The target is a PTS EIIB type-2 domain-containing protein from the Terrabacteria group.

Target sequence: MSQTILVACGTGVATSTHVATALTARLKERGLAVQTKQCRVQDITANLAGVSLVVSTAAAPDSLPVPVLSGVPLLTGIGADDLVDSAESILREKS

Starting nanobody, numbered sequentially along the chain: DVQLQASGGGSVQAGGSLRLSCVASQNVSNFQMMGWYRQVPGSQRERVALIITGEPRYAGSVEGRFTISRDNAKNSIYLQMNNLKPEDSAVYYCRAISSRAYWGQGTQVTVSS

This is the structural model for those sequences.
Amino acid sequence: MSQTILVACGTGVATSTHVATALTARLKERGLAVQTKQCRVQDITANLAGVSLVVSTAAAPDSLPVPVLSGVPLLTGIGADDLVDSAESILREKS
Amino acid sequence: DVQLQASGGGSVQAGGSLRLSCVASQNVSNFQMMGWYRQVPGSQRERVALIITGEPRYAGSVEGRFTISRDNAKNSIYLQMNNLKPEDSAVYYCRAISSRAYWGQGTQVTVSS
């Protein structure tokens, strides 16, 4: 059963789709098949069922019961490899 | 950038205890995942104890004997290792994950029978 990443953005729907697509492709290159869900940042807490990791391009609520990483590196291209490394590490430890 | 400094290793007789410390150069509350791994020569690093979003997790071989904890005021995590066995002998590494994944230098634990 593949793990689910919740991708959240503040305002841009196209932004979350880009991040979800890029993250999925990069993790597949690392041998991890994941599923993604998308929501607005204000809807994160309502969408955590079955979620292993949140990747958000805007400020997420504090103290979520799942790990949260910034998705901004996948938008800018700066630090994208580091983001993917961190996501991979967290997902492998939670599996 | 983040630096992790591990200490507290040493030699101890079976049944003994040790406490490992890992001091981070930034606030440990900023990490999404942190904890301890160990490695014997010729093997992969294996998980020992982790805190993921504040919740501790343990390898089955150490559950009930080891306790991981976090002290935000000292920017540190600890591994209390009780009832040590010879098979616990390894180099222990601390690890932390935020925007990047970081490893500390290892500290040797040697348990004599």

All structures and binding effects here come from computation, not experiment.

## Candidate 1

Problem: What do I97->L, S99->P and R100->N do in the nanobody's CDR3 loop?

Solution: They are predicted to impair binding relative to the starting design, our first reference. Proline cannot donate a backbone hydrogen bond, which may disrupt the link to target S86, and asparagine cannot keep the salt bridge to target D82. The candidate has no reliable pose, so these reasons are inferences.

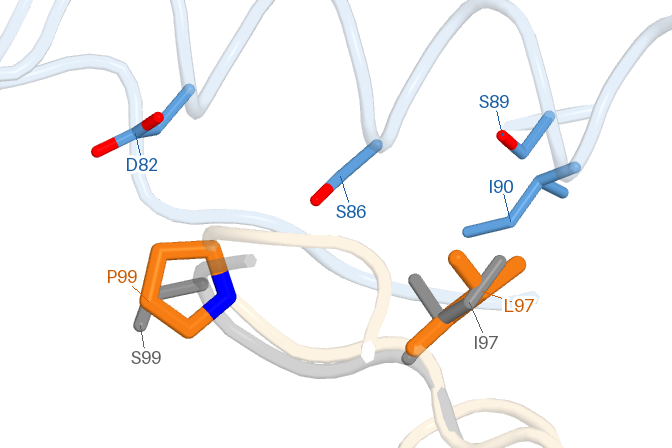
I97->L and S99->P overlaid near target D82, S86, S89 and I90, with old side chains gray, new ones orange and target residues blue. Throughout, dashed lines are the polar contacts of just the one model drawn; the discussion ignores those that don't recur across predictions.

## Candidate 2

Problem: How does the nanobody respond to T53->L and R95->D?

Solution: The pair is predicted to impair binding severely, leaving its placement uncertain. In the reference, T53 hydrogen-bonds to the backbone of target P65, and R95 to target S89. Leucine lacks threonine's hydroxyl, while aspartate puts a negative charge near an acidic target helix.

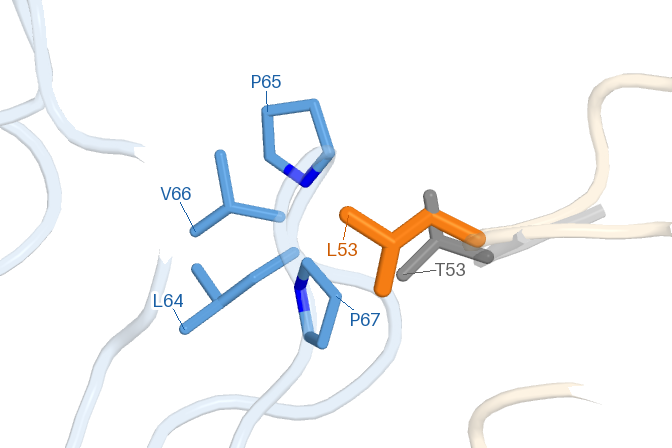
T53->L overlaid beside target L64, P65, V66 and P67.

## Candidate 3

Problem: What follows from M33->K, I52->F and T53->F?

Solution: Predicted binding is greatly impaired. The reference's I52 and T53 both rest on target P67, and its M33 lies against target E93. No dependable pose emerges, but two neighboring phenyl rings may be too bulky here.

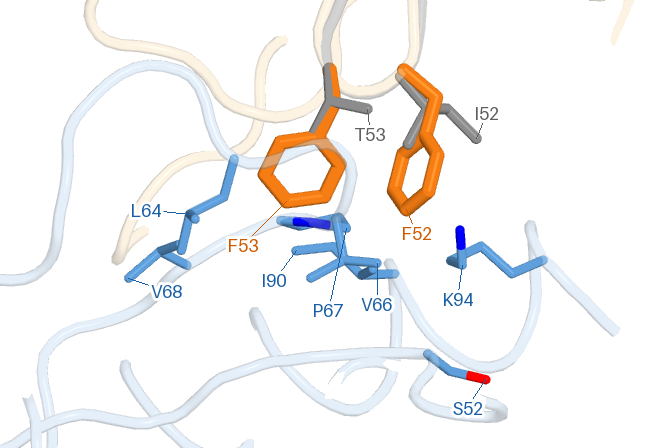
I52->F and T53->F overlaid near target V66, P67 and K94.

## Candidate 4

Problem: How do two small changes, I97->T and S98->A, fare?

Solution: They are predicted to impair binding sharply. Binder I97 sits against S86, S89 and I90 on the target helix, whereas binder S98 only grazes the surface. Smaller, more polar threonine may cover that patch poorly, though the new contacts are uncertain.

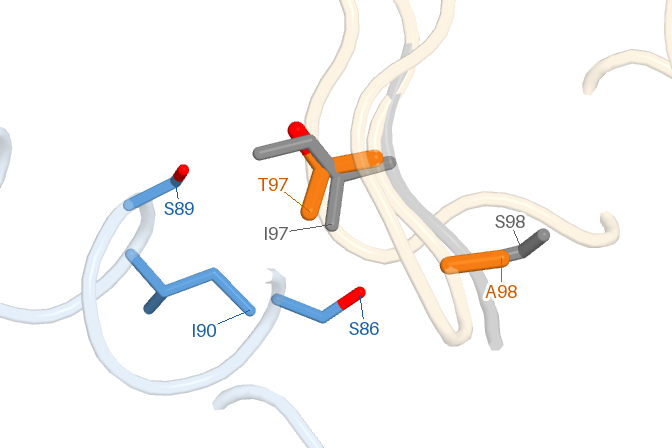
I97->T and S98->A overlaid at target S86, S89 and I90.

## Candidate 5

Problem: What if CDR3 takes I97->D, S98->Q and R100->P?

Solution: This is predicted to impair binding heavily, with no clear docking position. Aspartate would put a charge where isoleucine meets hydrophobic target I90, and proline removes the charged partner of target D82.

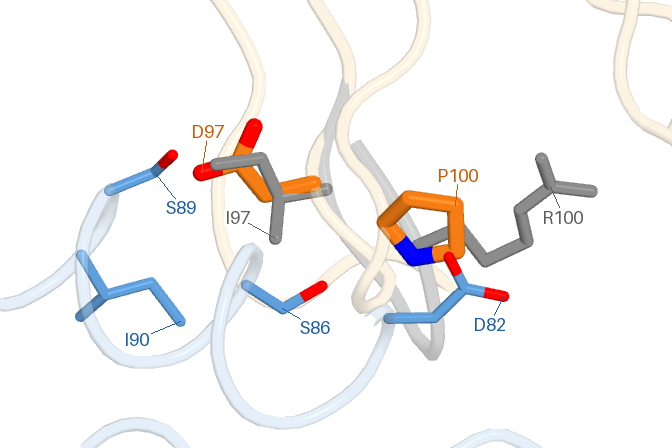
I97->D and R100->P overlaid near target D82, S86 and I90.

## Candidate 6

Problem: What is the effect of I52->V, S98->T and S99->H?

Solution: Modelled binding is strongly impaired, and the pose is unresolved. Valine shortens a side chain that touches target P67 and K94. Histidine might also disturb the loop where its backbone bonds to target S86.

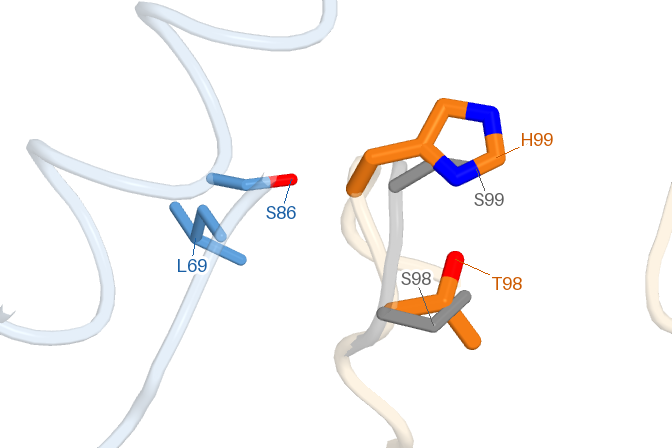
S98->T and S99->H overlaid beside target L69 and S86.

## Candidate 7

Problem: Where do L50->R, R100->Y and A101->Y lead?

Solution: Together they are predicted to impair binding greatly. Arginine could in principle pair with target E93, which binder L50 contacts, but no trustworthy pose supports that. The tyrosines remove the charge facing target D82 and may crowd the helix.

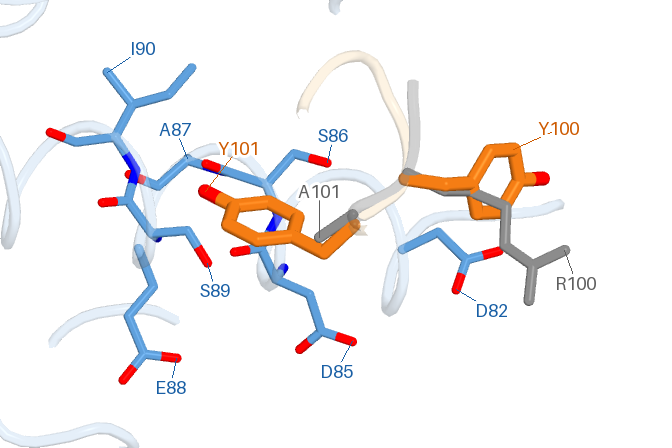
R100->Y and A101->Y overlaid along target D82, D85, S86 and S89.

## Candidate 8

Problem: How about Q32->S, M33->V and I97->L?

Solution: The set is predicted to impair binding substantially. Binder Q32 lies on target P67 and hydrogen-bonds to the backbone of target V68, a reach serine may lack. The other mutations reshape side chains facing the helix, but without a firm pose the cause stays open.

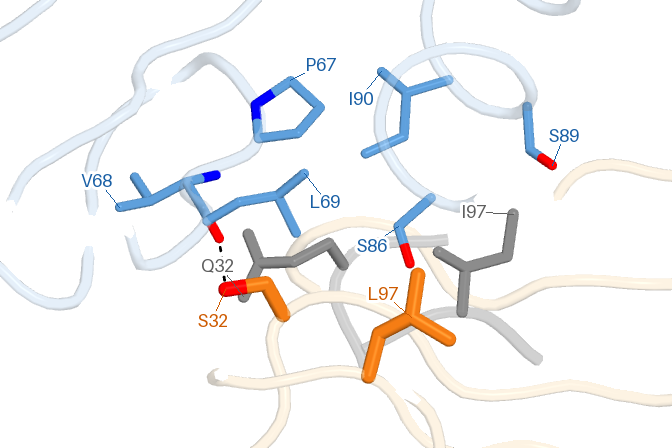
Q32->S and I97->L with target P67, V68, S86 and I90.

## Candidate 9

Problem: What comes of M33->H, R95->N and I97->Y?

Solution: Computed binding is severely impaired, and no convincing complex appears. All three positions face the target helix in the reference. Asparagine may fall short of target S89, and tyrosine may not fit isoleucine's space.

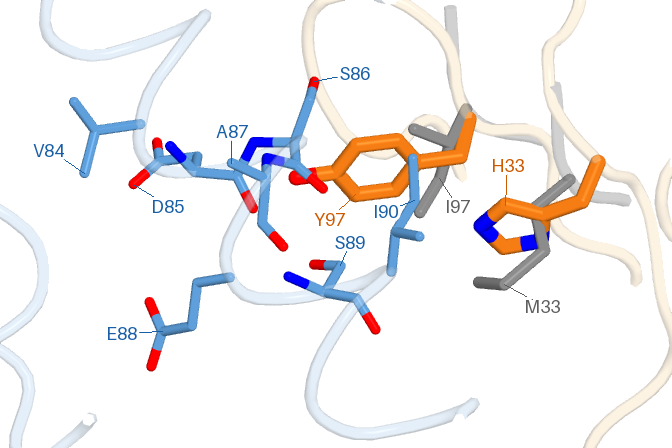
M33->H and I97->Y overlaid near target S86, S89 and I90.

## Candidate 10

Problem: What happens with I52->D, S99->A and R100->K?

Solution: They are predicted to impair binding markedly, so the starting design remains the reference. The new contacts cannot be assigned, but aspartate is plausibly a poor substitute for isoleucine against the nonpolar ring of target P67.

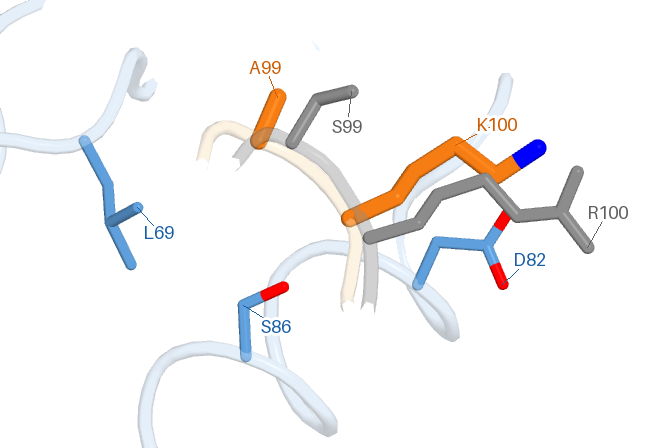
S99->A and R100->K with target L69, D82 and S86.

## Candidate 11

Problem: What happens with S99->N and R100->K?

Solution: They are predicted to improve binding greatly, and this candidate becomes the reference. Binder S99 offered only a backbone hydrogen bond to target S86. N99 keeps it, settles against target S70, bonds to that residue's backbone and adds a backbone-to-backbone bond with target L83.

Binder K100 gives up the salt bridge but still touches target D82, and its backbone now bonds to target S86. The wider hydrogen-bond network probably outweighs the lost charge pair, although neither mutation is tested alone.

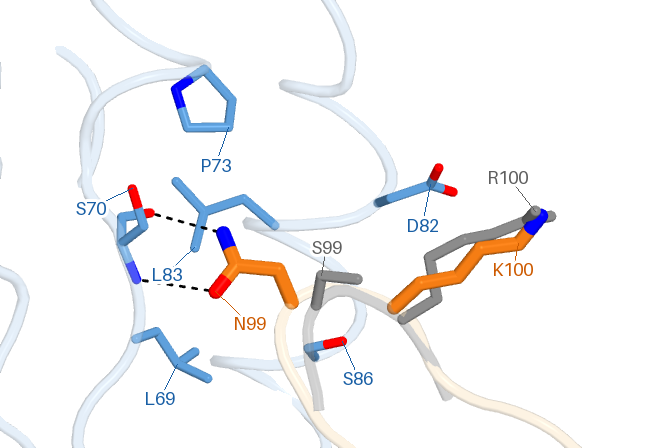
S99->N and R100->K among target S70, D82, L83 and S86.

## Candidate 12

Problem: How does this reference respond to N30->S, R57->K and N99->Y?

Solution: Predicted binding is sharply impaired, with no reliable pose. Binder N30 has no stable contact, and lysine retains R57's positive charge near target K94. Tyrosine may disrupt the bonds to target S70, L83 and S86, but its effect is not isolated.

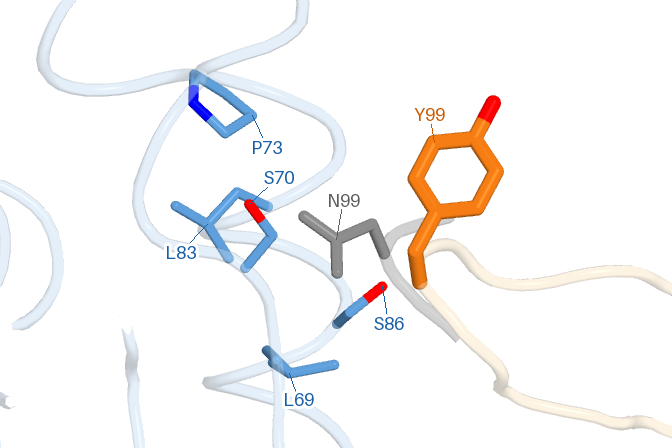
N99->Y beside target S70, L83 and S86.

## Candidate 13

Problem: What do N30->I, T53->A and G54->V bring?

Solution: They are predicted to improve binding, and all three carry forward. Binder A53 loses threonine's hydrogen bond but nestles against target P65, V66 and P67. Binder V54 newly brushes target L64 and P65, while binder position 30 still has no lasting contact. Small nonpolar side chains seem to suit this hydrophobic loop, and the lost bond appears dispensable.

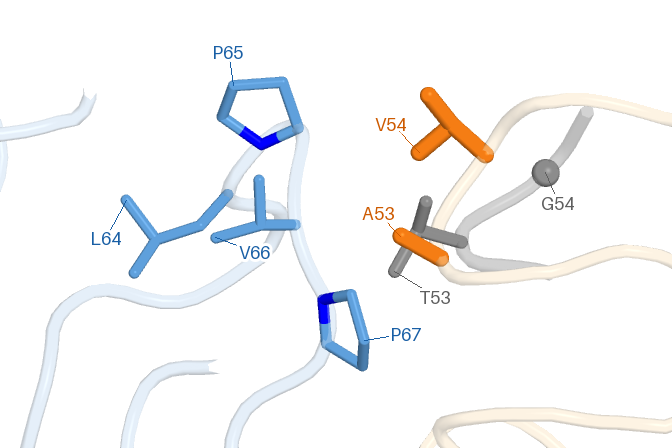
T53->A and G54->V along target L64, P65, V66 and P67.

## Candidate 14

Problem: How do M33->L, P56->I and A101->I fare?

Solution: This trio is predicted to improve binding and joins the reference. Where alanine only skimmed target S86, binder I101 lies against target D85 and S86. Binder L33 keeps methionine's contacts with target I90 and E93, and binder I56 makes no steady contact.

Elsewhere, binder V54 settles onto target P65, and binder R95 gains a salt bridge to target E93. The benefit may come from a closer fit at several places.

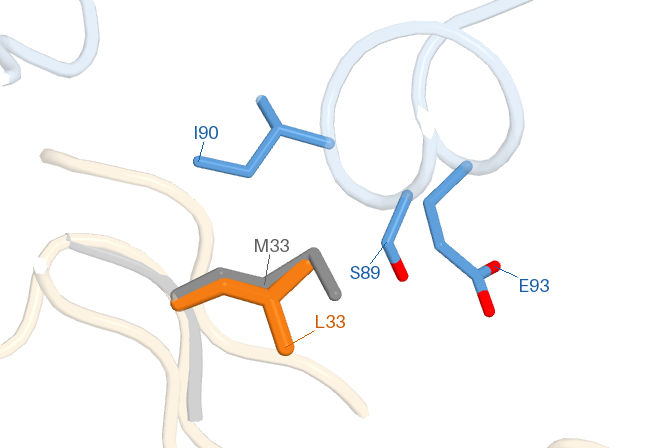
M33->L beside target S89, I90 and E93.

## Candidate 15

Problem: What do the aromatic mutations L50->F, S98->W and K100->Y do?

Solution: They are predicted to impair binding severely. Yet binder F50 still meets target E93, binder Y100 still meets target D82, and both backbone bonds to target S86 survive. The contacts do not explain this result.

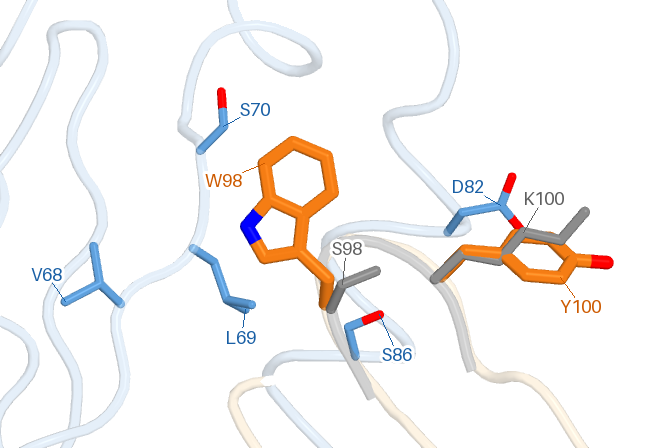
S98->W and K100->Y near target L69, D82 and S86.

## Candidate 16

Problem: What follows from R57->M, S98->T and K100->R?

Solution: Binding is predicted to stay about the same, and the reference stands. Binder R100 restores the salt bridge to target D82. However, methionine loses the bonds that binder R57 now makes to the backbone of target E93 and K94. Binder T98 drops the bond to target S86, and binder I52 loses touch with target E93. Gains and losses may cancel.

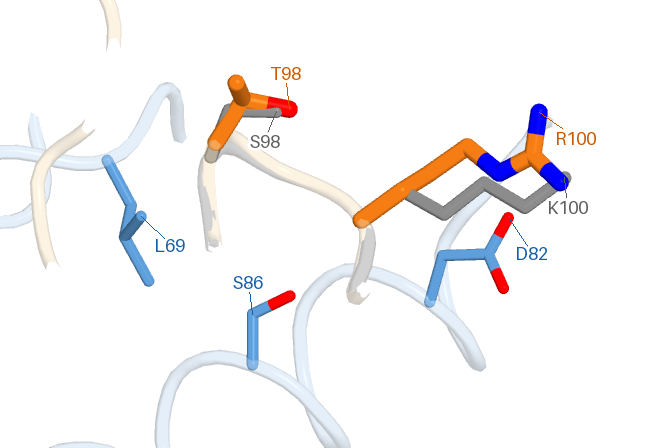
S98->T and K100->R with target L69, D82 and S86.

## Candidate 17

Problem: What if R57->M comes with I30->R and M34->L?

Solution: Predicted binding is essentially unchanged, so none is kept. Binder positions 30 and 34 have no steady contact before or after. The bonds to target E93 and K94 again disappear, along with binder I52's contact with target E93, suggesting that these interactions are not essential.

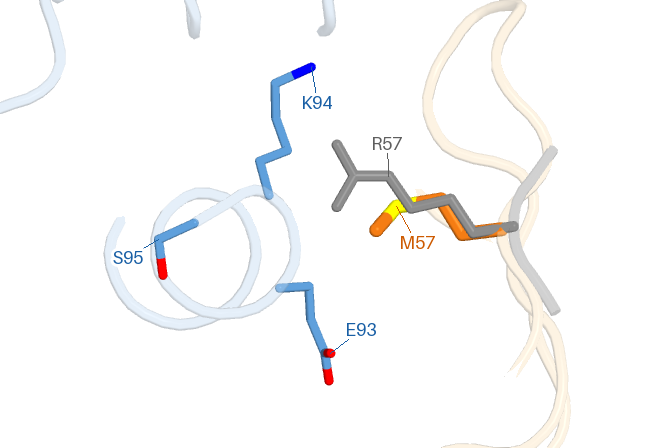
R57->M near target E93, K94 and S95.

## Candidate 18

Problem: Where do E55->R, I97->N and I101->L lead?

Solution: They are predicted to impair binding greatly, and the nanobody docks differently. The reference's two isoleucines together cover target D85, S86 and I90. Binder N97 instead meets target L69 and S70, bonding to the latter's backbone, while binder L101 moves to target V72 and P73. Binder position 55 loses its faint contact with target K94. The isoleucines may help hold CDR3 in register along the helix.

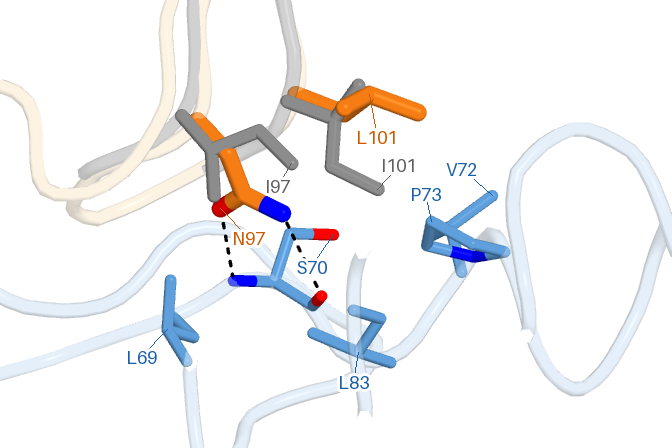
I97->N and I101->L near target L69, S70, V72 and P73, with the reference overlaid on the candidate's pose.

## Candidate 19

Problem: What is the effect of V28->I, R57->K and K100->R?

Solution: They are predicted to leave binding much as it is, and the reference stays. Binder I28, like valine, has no steady contact, and binder K57 keeps the bonds to the backbone of target E93 and K94. The salt bridge to target D82 returns, again without a net gain.

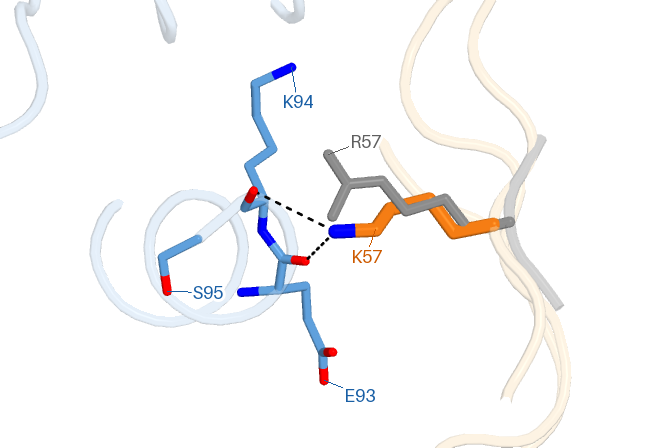
R57->K near target E93, K94 and S95.

## What the predictions favor

The best design is candidate 14, with far better predicted binding than the start and a confidently modelled interface. It carries N30->I, M33->L, T53->A, G54->V, P56->I, S99->N, R100->K and A101->I.

Final sequence: DVQLQASGGGSVQAGGSLRLSCVASQNVSIFQLMGWYRQVPGSQRERVALIIAVEIRYAGSVEGRFTISRDNAKNSIYLQMNNLKPEDSAVYYCRAISNKIYWGQGTQVTVSS

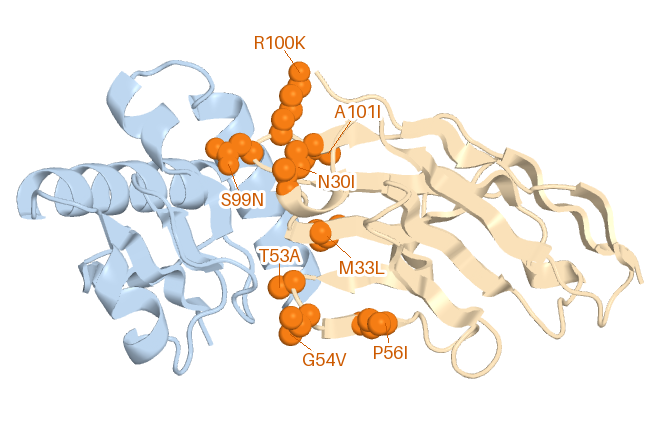
The final complex, with the target pale blue, the binder pale orange and mutated side chains as orange spheres.

The predictions favor a CDR3 that combines hydrogen bonds with aliphatic packing. Binder N99 links to target S70 and L83, the backbone of binder residues 98 to 100 bonds to target S86, and isoleucines at 97 and 101 cover the helix. Lysine or arginine appears to serve at binder position 100.

Around target E93, the favored binder supplies polar partners in Y37, R47 and R95, flanked by nonpolar L33 and L50. Along target P65 to V68, it offers compact hydrophobic I52, A53 and V54, plus a hydrogen bond from Q32.

Because mutations come in groups, individual preferences remain inferences. Still, the predictions argue against combinations that put aromatic rings at these CDR contacts, polar residues at binder positions 52 or 97, or short replacements at binder Q32 and R95.